# Editing a minibinder against a DUF218 domain-containing protein

The target was a DUF218 domain-containing protein from the Parcubacteria group.

Target sequence: MPPTPPQKSPNRFGRYDFIIIPGPSKADESRVFPDVKDGLYLGGQVRMSAALELSCGNPETIFIATGGFDEYSEKSAEVEDMTDFLVRFIPNSVVGIPSLPCTRHNLVAVFNVIGATIHKKRVALLTNFYHLPRALRHWTELAESEFPALPMPFPVCAESVALFENSLHDLPAFTRRFEREQRGMRCLEAGRYGDSCLGKRLQAFKGVIKKHGSLLLSLEEQRELRKSGYY

Starting binder sequence: ENPYIKFLDALIDWLEIFLKIVKKGGKLSKEQVELFVKGFNEWIEFVAKLIKKESDKFSEEEKEELKKRFERIKEILKKILEAVE

Folding the sequences together gives this model.
């Protein structure tokens, strides 16, 4: 049985026209979280719990899920796992935008599809606390270069919205996730992002992009690249 | 080592990174930062209550170290708010 949502005042966490949810990496999360439910490890589950809570105060908000197939995806892409959940549990419009499975590509795909639509709109970036700094850094870099009209997002910590009581049961796992993000951030700030584990995934996808000429690969195209061993 | 203390230390490091983002980039609005801090404070108070339920498991030294971490977190959140005033 799904948990009963707590009674809270509308707009307690702000009002948004759009809520963008990056793909929770199965490759990164499977290293630290033991269990999966409907394709989502704990970090992704917390993002979905927060989205459910936000929908109660934001009835007209459009939820944008993104992501693709990473090397640990078996049957479903990140975007499919999240979209399947959201369509089942919230009444809001849900848009799934496929992307290659890393944060920068999540954002590029979203901005290419809806960038003009979110101009001057209130946009939330909803992700786990440990991911927010890197996600904001990629957003800022894209806004300063490839998408100059892009608004800054409201940074929304999924854990603060969900108030997920059982999250403390996995403190060592969350701590290890943060340490991985911290290493990625240090490399990014030093201009050596490609040397980090998170940045190495981005480098692997540069070869894919160069060969296919597009960041907007469909899920079918991603499946074909995986079958061919490109990633 | 105490996993709650280790988690709070990681969280403090995260907040220091976020403070730098707010200070350096300067593109987040006062409202964006204030809503984030409000939600984060509520979450931290919730975390503190959960840890307090297990306080019988901690030495007096561990309790003092936990208290210091929560006070440090509150200090950093205040600095984050000040950075957008």
């Amino acid at each position: 049985m799904p948990p009963t949502p707590p009674q809270k005042s509308p707009n307690r966490f702000g009002r948004y026209d759009f809520i963008i949810i990056p793909g929770p990496s199965k490759a990164d999360e499977s290293r630290v979280f033991p269990d999966v439910k409907d394709g989502l490890y704990l970090g992704g589950q917390v993002r979905m719990s927060a989205a459910l809570e936000l929908s109660c105060g934001n009835p007209e908000t459009i939820f944008i899920a993104t992501g693709g197939f990473d090397e640990y995806s078996e049957k479903s892409a990140e975007v499919e796992d999240m979209t399947d959940f959201l369509v089942r549990f919230i009444p809001n419009s849900v848009v799934g935008i496929p992307s290659l499975p890393c944060t920068r590509h999540n954002l590029v795909a979203v901005f290419n599809v809806i960038g003009a639509t979110i101009h001057k709109k209130r946009v939330a970036l909803l992700t786990n606390f440990y991911h927010l700094p890197r996600a904001l850094r990629h957003w800022t870099e894209l806004a300063e270069s490839e998408f100059p009209a892009l608004p800054m997002p409201f940074p929304v910590c999924a854990e603060s919205v969900a108030l997920f009581e059982n999250s403390l049961h996995d403190l060592p796992a969350f701590t290890r996730r943060f340490e991985r993000e911290q290493r990625g951030m240090r490399c990014l700030e030093a201009g050596r992002y490609g040397d980090s584990c998170l940045g190495k995934r981005l480098q692997a996808f540069k070869g894919v992009i160069k060969k296919h000429g597009s960041l907007l690969l469909s899920l079918e195209e991603q499946r074909e690249l995986r079958k061919s061993g490109y990633y | 080592e105490n996993p709650y203390i280790k988690f709070l230390d990681a969280l403090i490091d995260w907040l220091e990174i976020f403070l730098k983002i707010v200070k350096k980039g300067g593109k987040l609005s006062k409202e964006q930062v204030e809503l984030f801090v409000k939600g984060f404070n509520e979450w931290i108070e919730f975390v503190a209550k959960l840890i307090k339920k297990e306080s019988d498991k901690f030495s007096e030294e561990e309790k003092e170290e936990l208290k210091k971490r929560f006070e440090r977190i509150k200090e950093i959140l205040k600095k984050i708010l000040e950075a957008v005033e």

Every structure and outcome here was computed by a predictive model, and none was measured.

## Round 1: E31→V

The edit E31→V, in the binder's second helix, reduced predicted binding relative to the starting design. The glutamate had formed a salt bridge with target R122 while resting against target F154. Valine kept the contact with the aromatic ring but had no charge to offer the arginine. The lost ion pair was the likely cost, suggesting that nonpolar contact alone was not enough here. The starting design remained the running best.

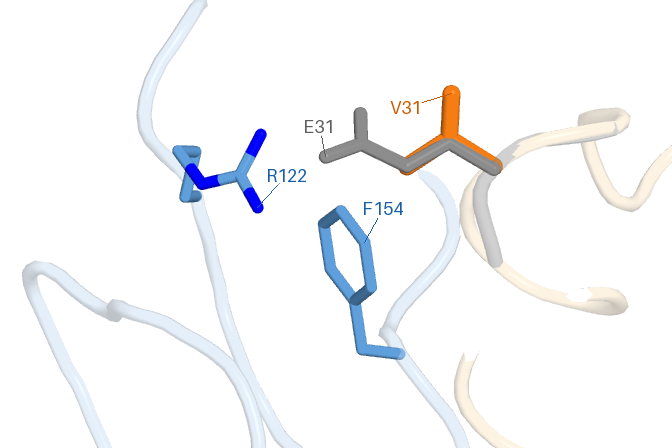
Binder E31→V beside target R122 and F154, with the old side chain in gray, the new one in orange and target residues in blue. Each close-up shows one of several predicted models, with close polar atoms joined by dashes; a bond that most other predictions lack is treated as absent in the text.

## Round 2: Y4→W, D13→N, I21→M

Together, Y4→W, D13→N and I21→M, all in the binder's first helix, improved predicted binding. Tryptophan at position 4 lay against target L171, as tyrosine had. N13 gave up the aspartate's contact with target F178 and only grazed Q182. Isoleucine at position 21 had touched just target P133, whereas the longer, more flexible methionine also reached L136 and R137.

Nearby contacts shifted too. Binder F7 and L11 traded target F129 for F178, binder A10 left F178, and binder I17 gained target M185. Methionine's wider coverage of a target helix was a plausible source of the gain, although no edit was tested alone. All three were carried forward in the new running best.

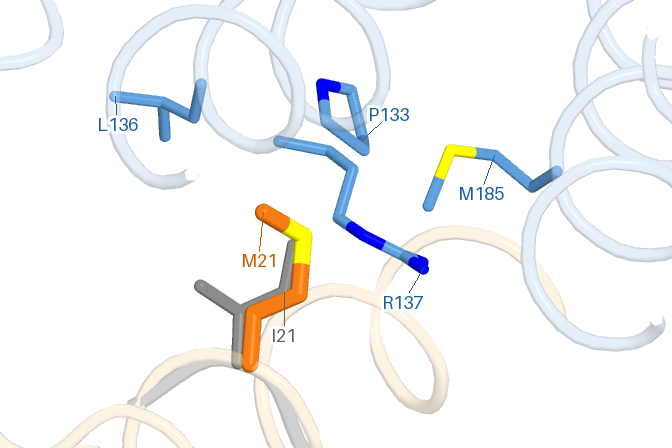
Binder I21→M with target P133, L136, R137 and M185.

## Round 3: K6→Y, F7→Y, N13→D

With K6→Y, F7→Y and N13→D in the first helix, the binder was predicted to bind much more weakly. It also adopted a different pose. F7 had sat among target L168, L171, F174 and F178, a hydrophobic patch well suited to a plain aromatic ring. Y7 instead hydrogen-bonded to the backbone of target F129 and lay against F129, L132, P133 and C157.

K6 had brushed target T175 and E179, but Y6 ended up on F154 and P155. D13 lost the asparagine's light contact with target Q182. A hydroxyl at position 7 may have been hard to bury in the original patch, though the move could not be assigned to any one edit. The round 2 design stayed the running best.

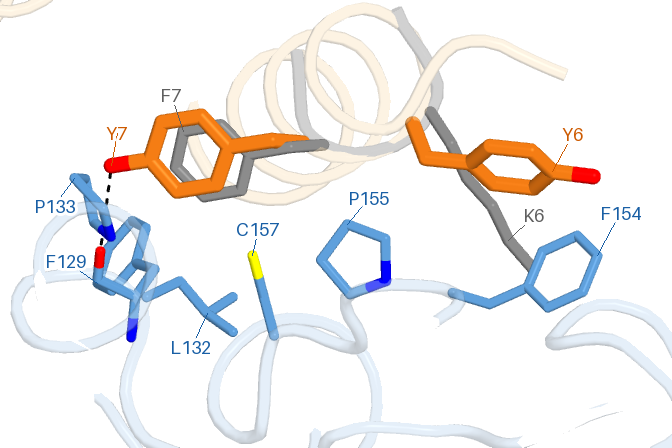
Binder F7→Y and K6→Y, with the old binder laid onto the new pose, near target F129, L132, P133, F154, P155 and C157.

## Round 4: I17→F

Predicted affinity was lower after I17→F in the first helix. Isoleucine had contacted target Q182 and M185, and phenylalanine kept only M185. One helical turn away, binder M21 lost target R137, while binder L11 regained target F129. The rigid ring probably fitted this spot less well than the compact branched chain and disturbed its neighbors. The edit was dropped.

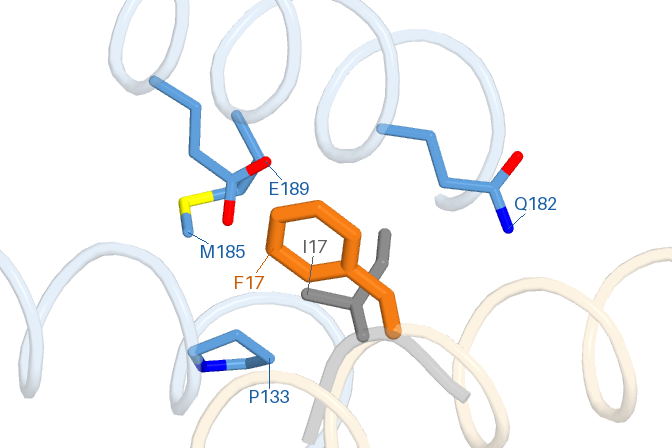
Binder I17→F with target P133, Q182, M185 and E189.

## Round 5: F18→W, K38→R, F40→H

Combining F18→W in the first helix with K38→R and F40→H in the second left predicted binding essentially unchanged. F18 had touched target L136, and the larger tryptophan spread across L132, P133, L136 and P155. R38 turned the lysine's faint contact with target R12 into a hydrogen bond to its backbone. H40 lay against target F129, as phenylalanine had.

Elsewhere, binder L28 moved from target M152 to L136, and binder W43 gained target L168. The added contacts brought no net benefit, perhaps because placing a more polar histidine against F129 offset them. None of the edits was kept.

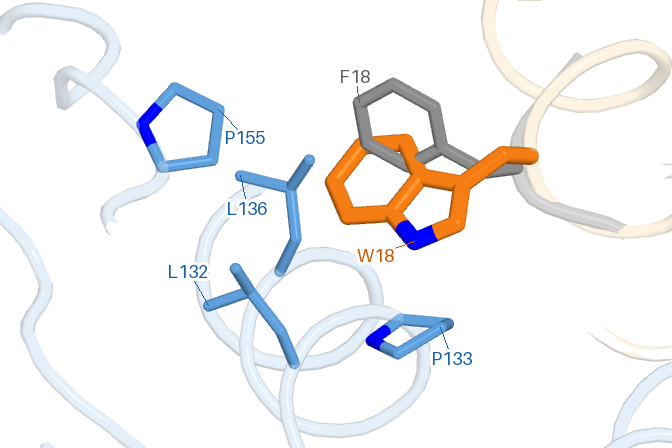
Binder F18→W with target L132, P133, L136 and P155.

## Round 6: I17→F, L35→Q, V47→F

The set I17→F, L35→Q and V47→F was computed to be strongly unfavorable. In the first helix, F17 lost the isoleucine's contacts with target Q182 and M185 and merely skimmed E189. In the second, L35 had rested on target F154, whereas glutamine hydrogen-bonded to target Y16 and the backbone of F13. V47 had lightly touched target L168, and F47 found no lasting partner.

The predicted loss exceeded that of I17→F alone, so the other edits probably added to it. One reading was that hydrogen bonds to a target loop poorly repaid the loss of leucine's nonpolar contact. The running best was retained.

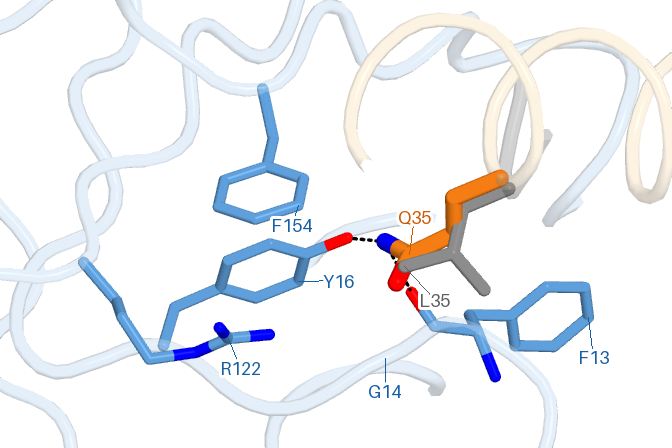
Binder L35→Q with target F13, G14, Y16, R122 and F154.

## Round 7: K38→E

Reversing a charge in the second helix with K38→E made no appreciable difference to predicted affinity. Lysine had only grazed target R12. Glutamate could in principle have paired with that arginine, but it made no persistent contact with the target. Opposite charges in the same neighborhood were evidently no guarantee of a salt bridge, and K38 was kept.

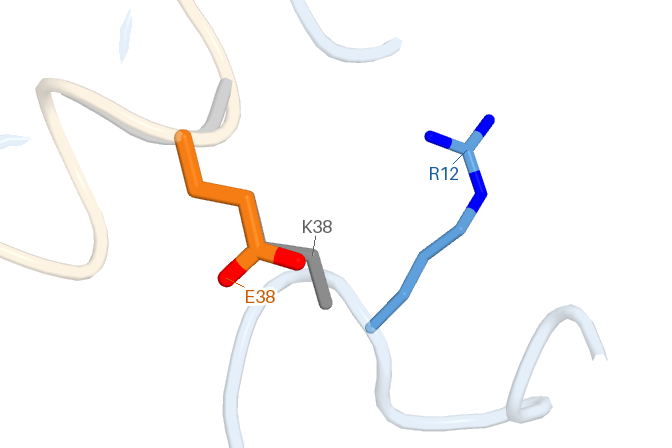
Binder K38→E near target R12.

## Round 8: E31→D, Q32→E, L50→H

Predicted binding was sharply reduced by E31→D, Q32→E and L50→H, all in the second helix. The model could not place this binder with confidence, so only the old contacts could be interpreted. E31 had paired with target R122 and touched F154. Q32 had hydrogen-bonded to the backbone of target M152 and P153 while lying against both and F154. L50 had contacted target E165.

Aspartate is shorter than glutamate and may have fallen short of R122. Glutamate at position 32 lacks glutamine's amide hydrogens and so could not donate bonds to backbone carbonyls. Either could have weakened this region, and a contribution from H50 could not be excluded. All three edits were discarded.

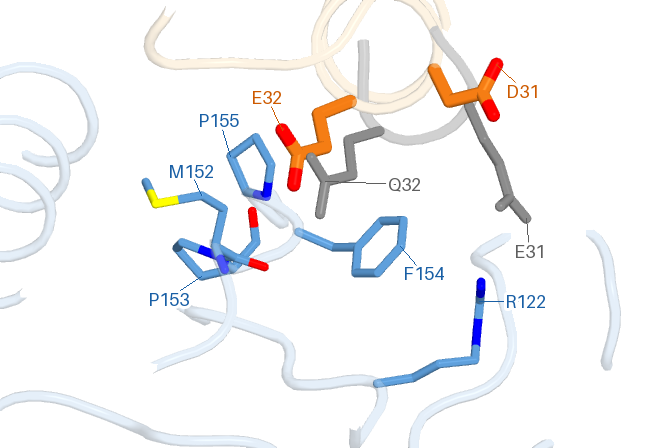
Binder Q32→E and E31→D with target R122, M152, P153, F154 and P155.

## Round 9: K24→E

After K24→E in the first helix, predicted binding was about the same. Neither lysine nor glutamate held a stable contact with the target, which probably explained why the sign of the charge mattered so little. The running best kept its lysine.

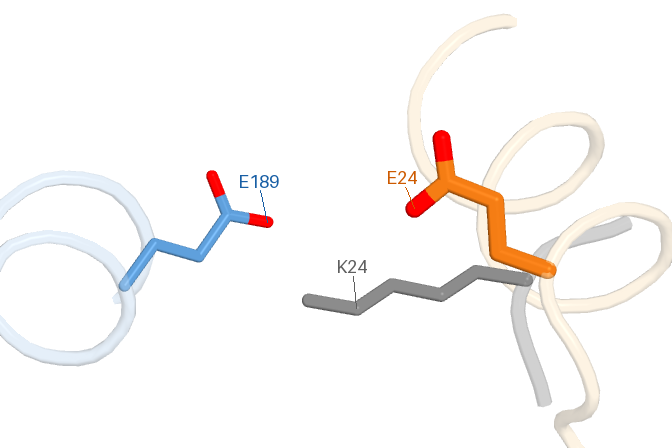
Binder K24→E near target E189.

## Round 10: F7→L, W14→Y, M21→I

The first-helix edits F7→L, W14→Y and M21→I were computed to be roughly neutral. L7 kept target F174 and F178 but lost L168 and L171. Y14 reproduced the tryptophan's interactions, hydrogen-bonding to the backbone of target F129 and touching F129, P133 and F178. I21 retained target P133 while giving up L136 and R137, and binder W43 gained target F174.

These positions seemed to tolerate smaller, largely hydrophobic side chains, though opposing effects could have canceled. The result also cautioned against crediting methionine alone for round 2. The edits were not carried forward.

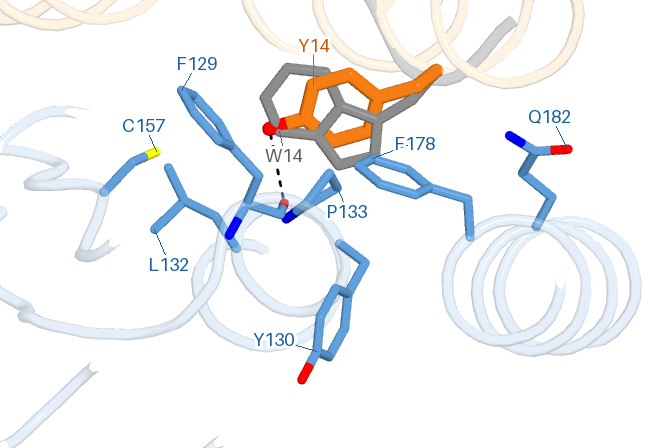
Binder W14→Y with target F129, Y130, L132, P133, C157, F178 and Q182.

## Round 11: W43→V

A binder carrying W43→V in the second helix was predicted to bind more weakly. Tryptophan had spanned target F129, E159, S160 and L163. Valine no longer reached L163, and the backbone of binder G39 lost its hydrogen bond to target S160.

There were gains elsewhere: binder W14 hydrogen-bonded to the backbone of target Y130, binder F18 reached target P133, and binder Q32 reached target P155. These did not compensate, suggesting that this broad site needed the surface of a large side chain. W43 stayed.

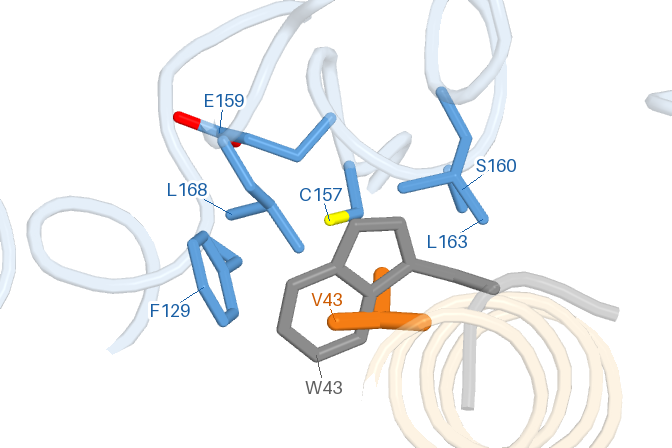
Binder W43→V with target F129, C157, E159, S160, L163 and L168.

## Round 12: F18→L, K24→E, L50→V

Predicted affinity held about level with F18→L and K24→E in the first helix and L50→V in the second. Leucine at position 18 lost the phenylalanine's contact with target L136, and position 24 again stayed clear of the target. V50 touched target L168 in place of E165, a more natural partner for a nonpolar side chain. Either these contacts mattered little or the changes balanced. The round 2 design remained the running best.

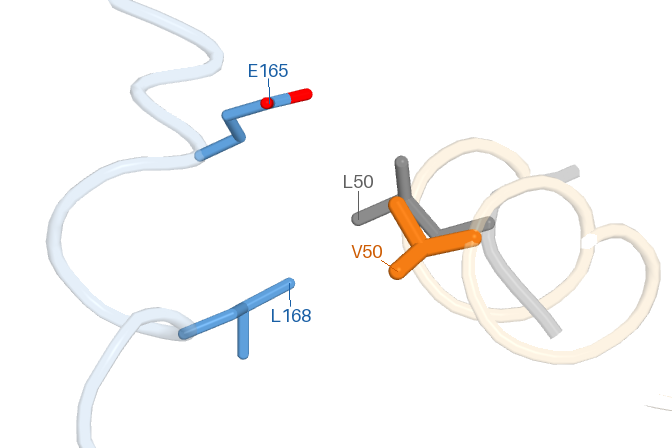
Binder L50→V with target E165 and L168.

## Round 13: P3→F, I17→H, K27→E

Far lower predicted affinity followed P3→F and I17→H in the first helix together with K27→E in the loop after it. No reliable placement emerged, leaving the new contacts unknown. P3 had brushed target L171, I17 had lain against target Q182 and M185, and K27 had formed a salt bridge with target E144 while touching M152.

Glutamate at position 27 may have been repelled by E144. Histidine also put a ring at position 17, where phenylalanine had already been computed to be unfavorable. The causes could not be separated, and the set was dropped.

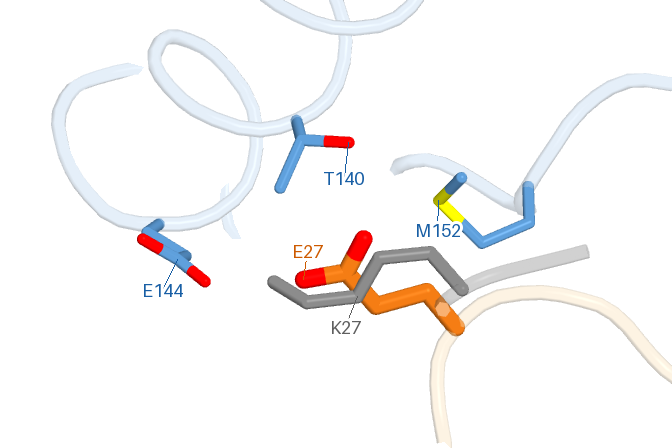
Binder K27→E with target T140, E144 and M152.

## Round 14: W14→V

With the single first-helix edit W14→V, the binder was predicted to bind more tightly. Valine could not make the tryptophan's hydrogen bond to the backbone of target F129, but it still touched F129, P133 and F178. Around it, binder N13 gained a hydrogen bond to target Q182, binder L15 reached target F129, and binder F18 reached target P133.

The smaller side chain may have let the helix settle more closely against the target, which the still bulky tyrosine of round 10 might not have allowed. The bond from binder G39 to target S160 disappeared, as in round 11, so that loss alone probably had not explained the earlier result. V14 was carried forward in the new running best.

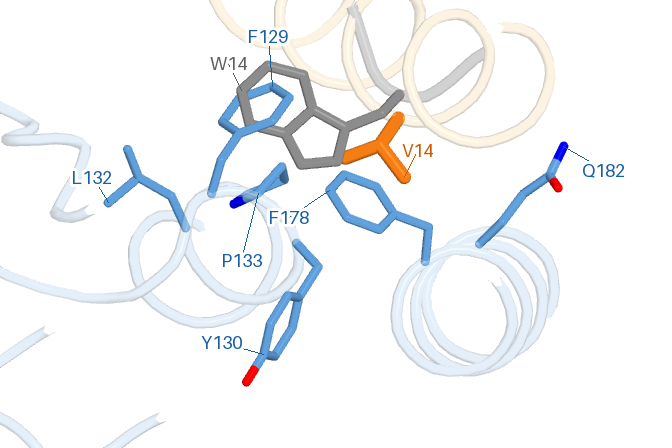
Binder W14→V with target F129, Y130, L132, P133, F178 and Q182.

## Round 15: K38→I

The edit K38→I in the second helix left predicted binding effectively unchanged. Isoleucine lost the lysine's glancing contact with target R12 and formed no other. With positive, negative and nonpolar side chains giving similar results, position 38 appeared peripheral. The edit was not kept.

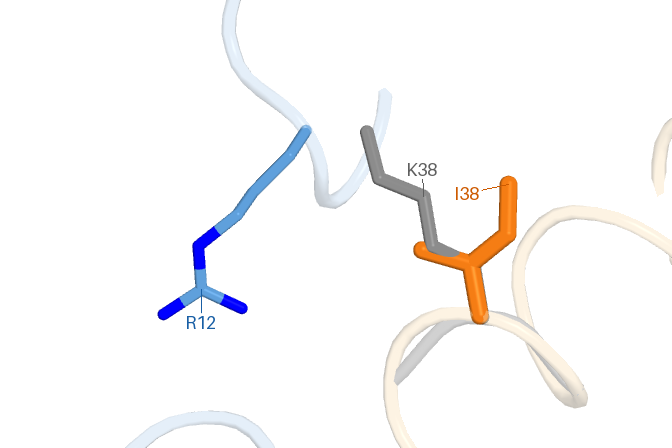
Binder K38→I near target R12.

## Round 16: K27→S

In the binder's loop, K27→S had little effect on predicted affinity. Serine kept the contact with target M152 but lost the salt bridge to E144, and binder F18 slipped off target P133. This ion pair therefore seemed dispensable, and its loss alone was unlikely to explain round 13. The running best was unchanged.

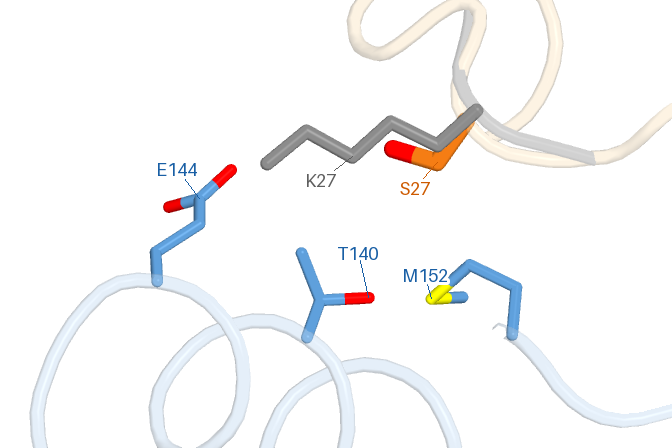
Binder K27→S with target T140, E144 and M152.

## The best design and what the predictions favored

The best design came from round 14 and carried Y4→W, D13→N, W14→V and I21→M. Its predicted binding was improved over the start, and its interface was modeled with confidence.

Final binder sequence: ENPWIKFLDALINVLEIFLKMVKKGGKLSKEQVELFVKGFNEWIEFVAKLIKKESDKFSEEEKEELKKRFERIKEILKKILEAVE

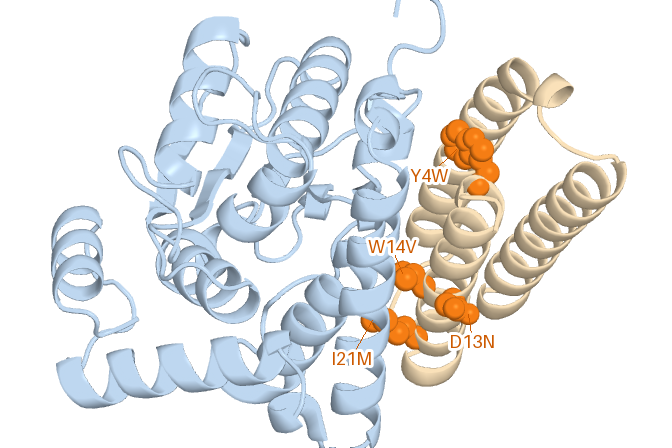
The whole final complex, with the target in pale blue, the binder in pale orange and side chains that differ from the start as orange spheres.

On the first helix, the predictions favored hydrophobic side chains of suitable size. Binder W4 and F7 covered the patch around target L168 and L171, small V14 fitted against target F129, P133 and F178, and M21 reached target L136 and R137. Branched I17 suited target Q182 and M185, with N13 supplying a hydrogen bond to Q182.

On the second helix, they favored a large aromatic at position 43, between target F129 and L163, and a glutamate at position 31 to pair with target R122. Less directly, they supported an amide at position 32 for the target backbone at M152 and P153, and a nonpolar residue at position 35 against target F154. Binder positions 24 and 38 tolerated charge reversal, and position 27 did not need its salt bridge.

The clearest edits to avoid were removing the charge at position 31, shrinking W43 and putting phenylalanine at position 17. Tyrosine at position 7 and acids at positions 27 and 32 were suspect, though tested only in combinations. Overall, the predictions favored side chains that fitted their sites over those that simply added bulk or hydrogen bonds.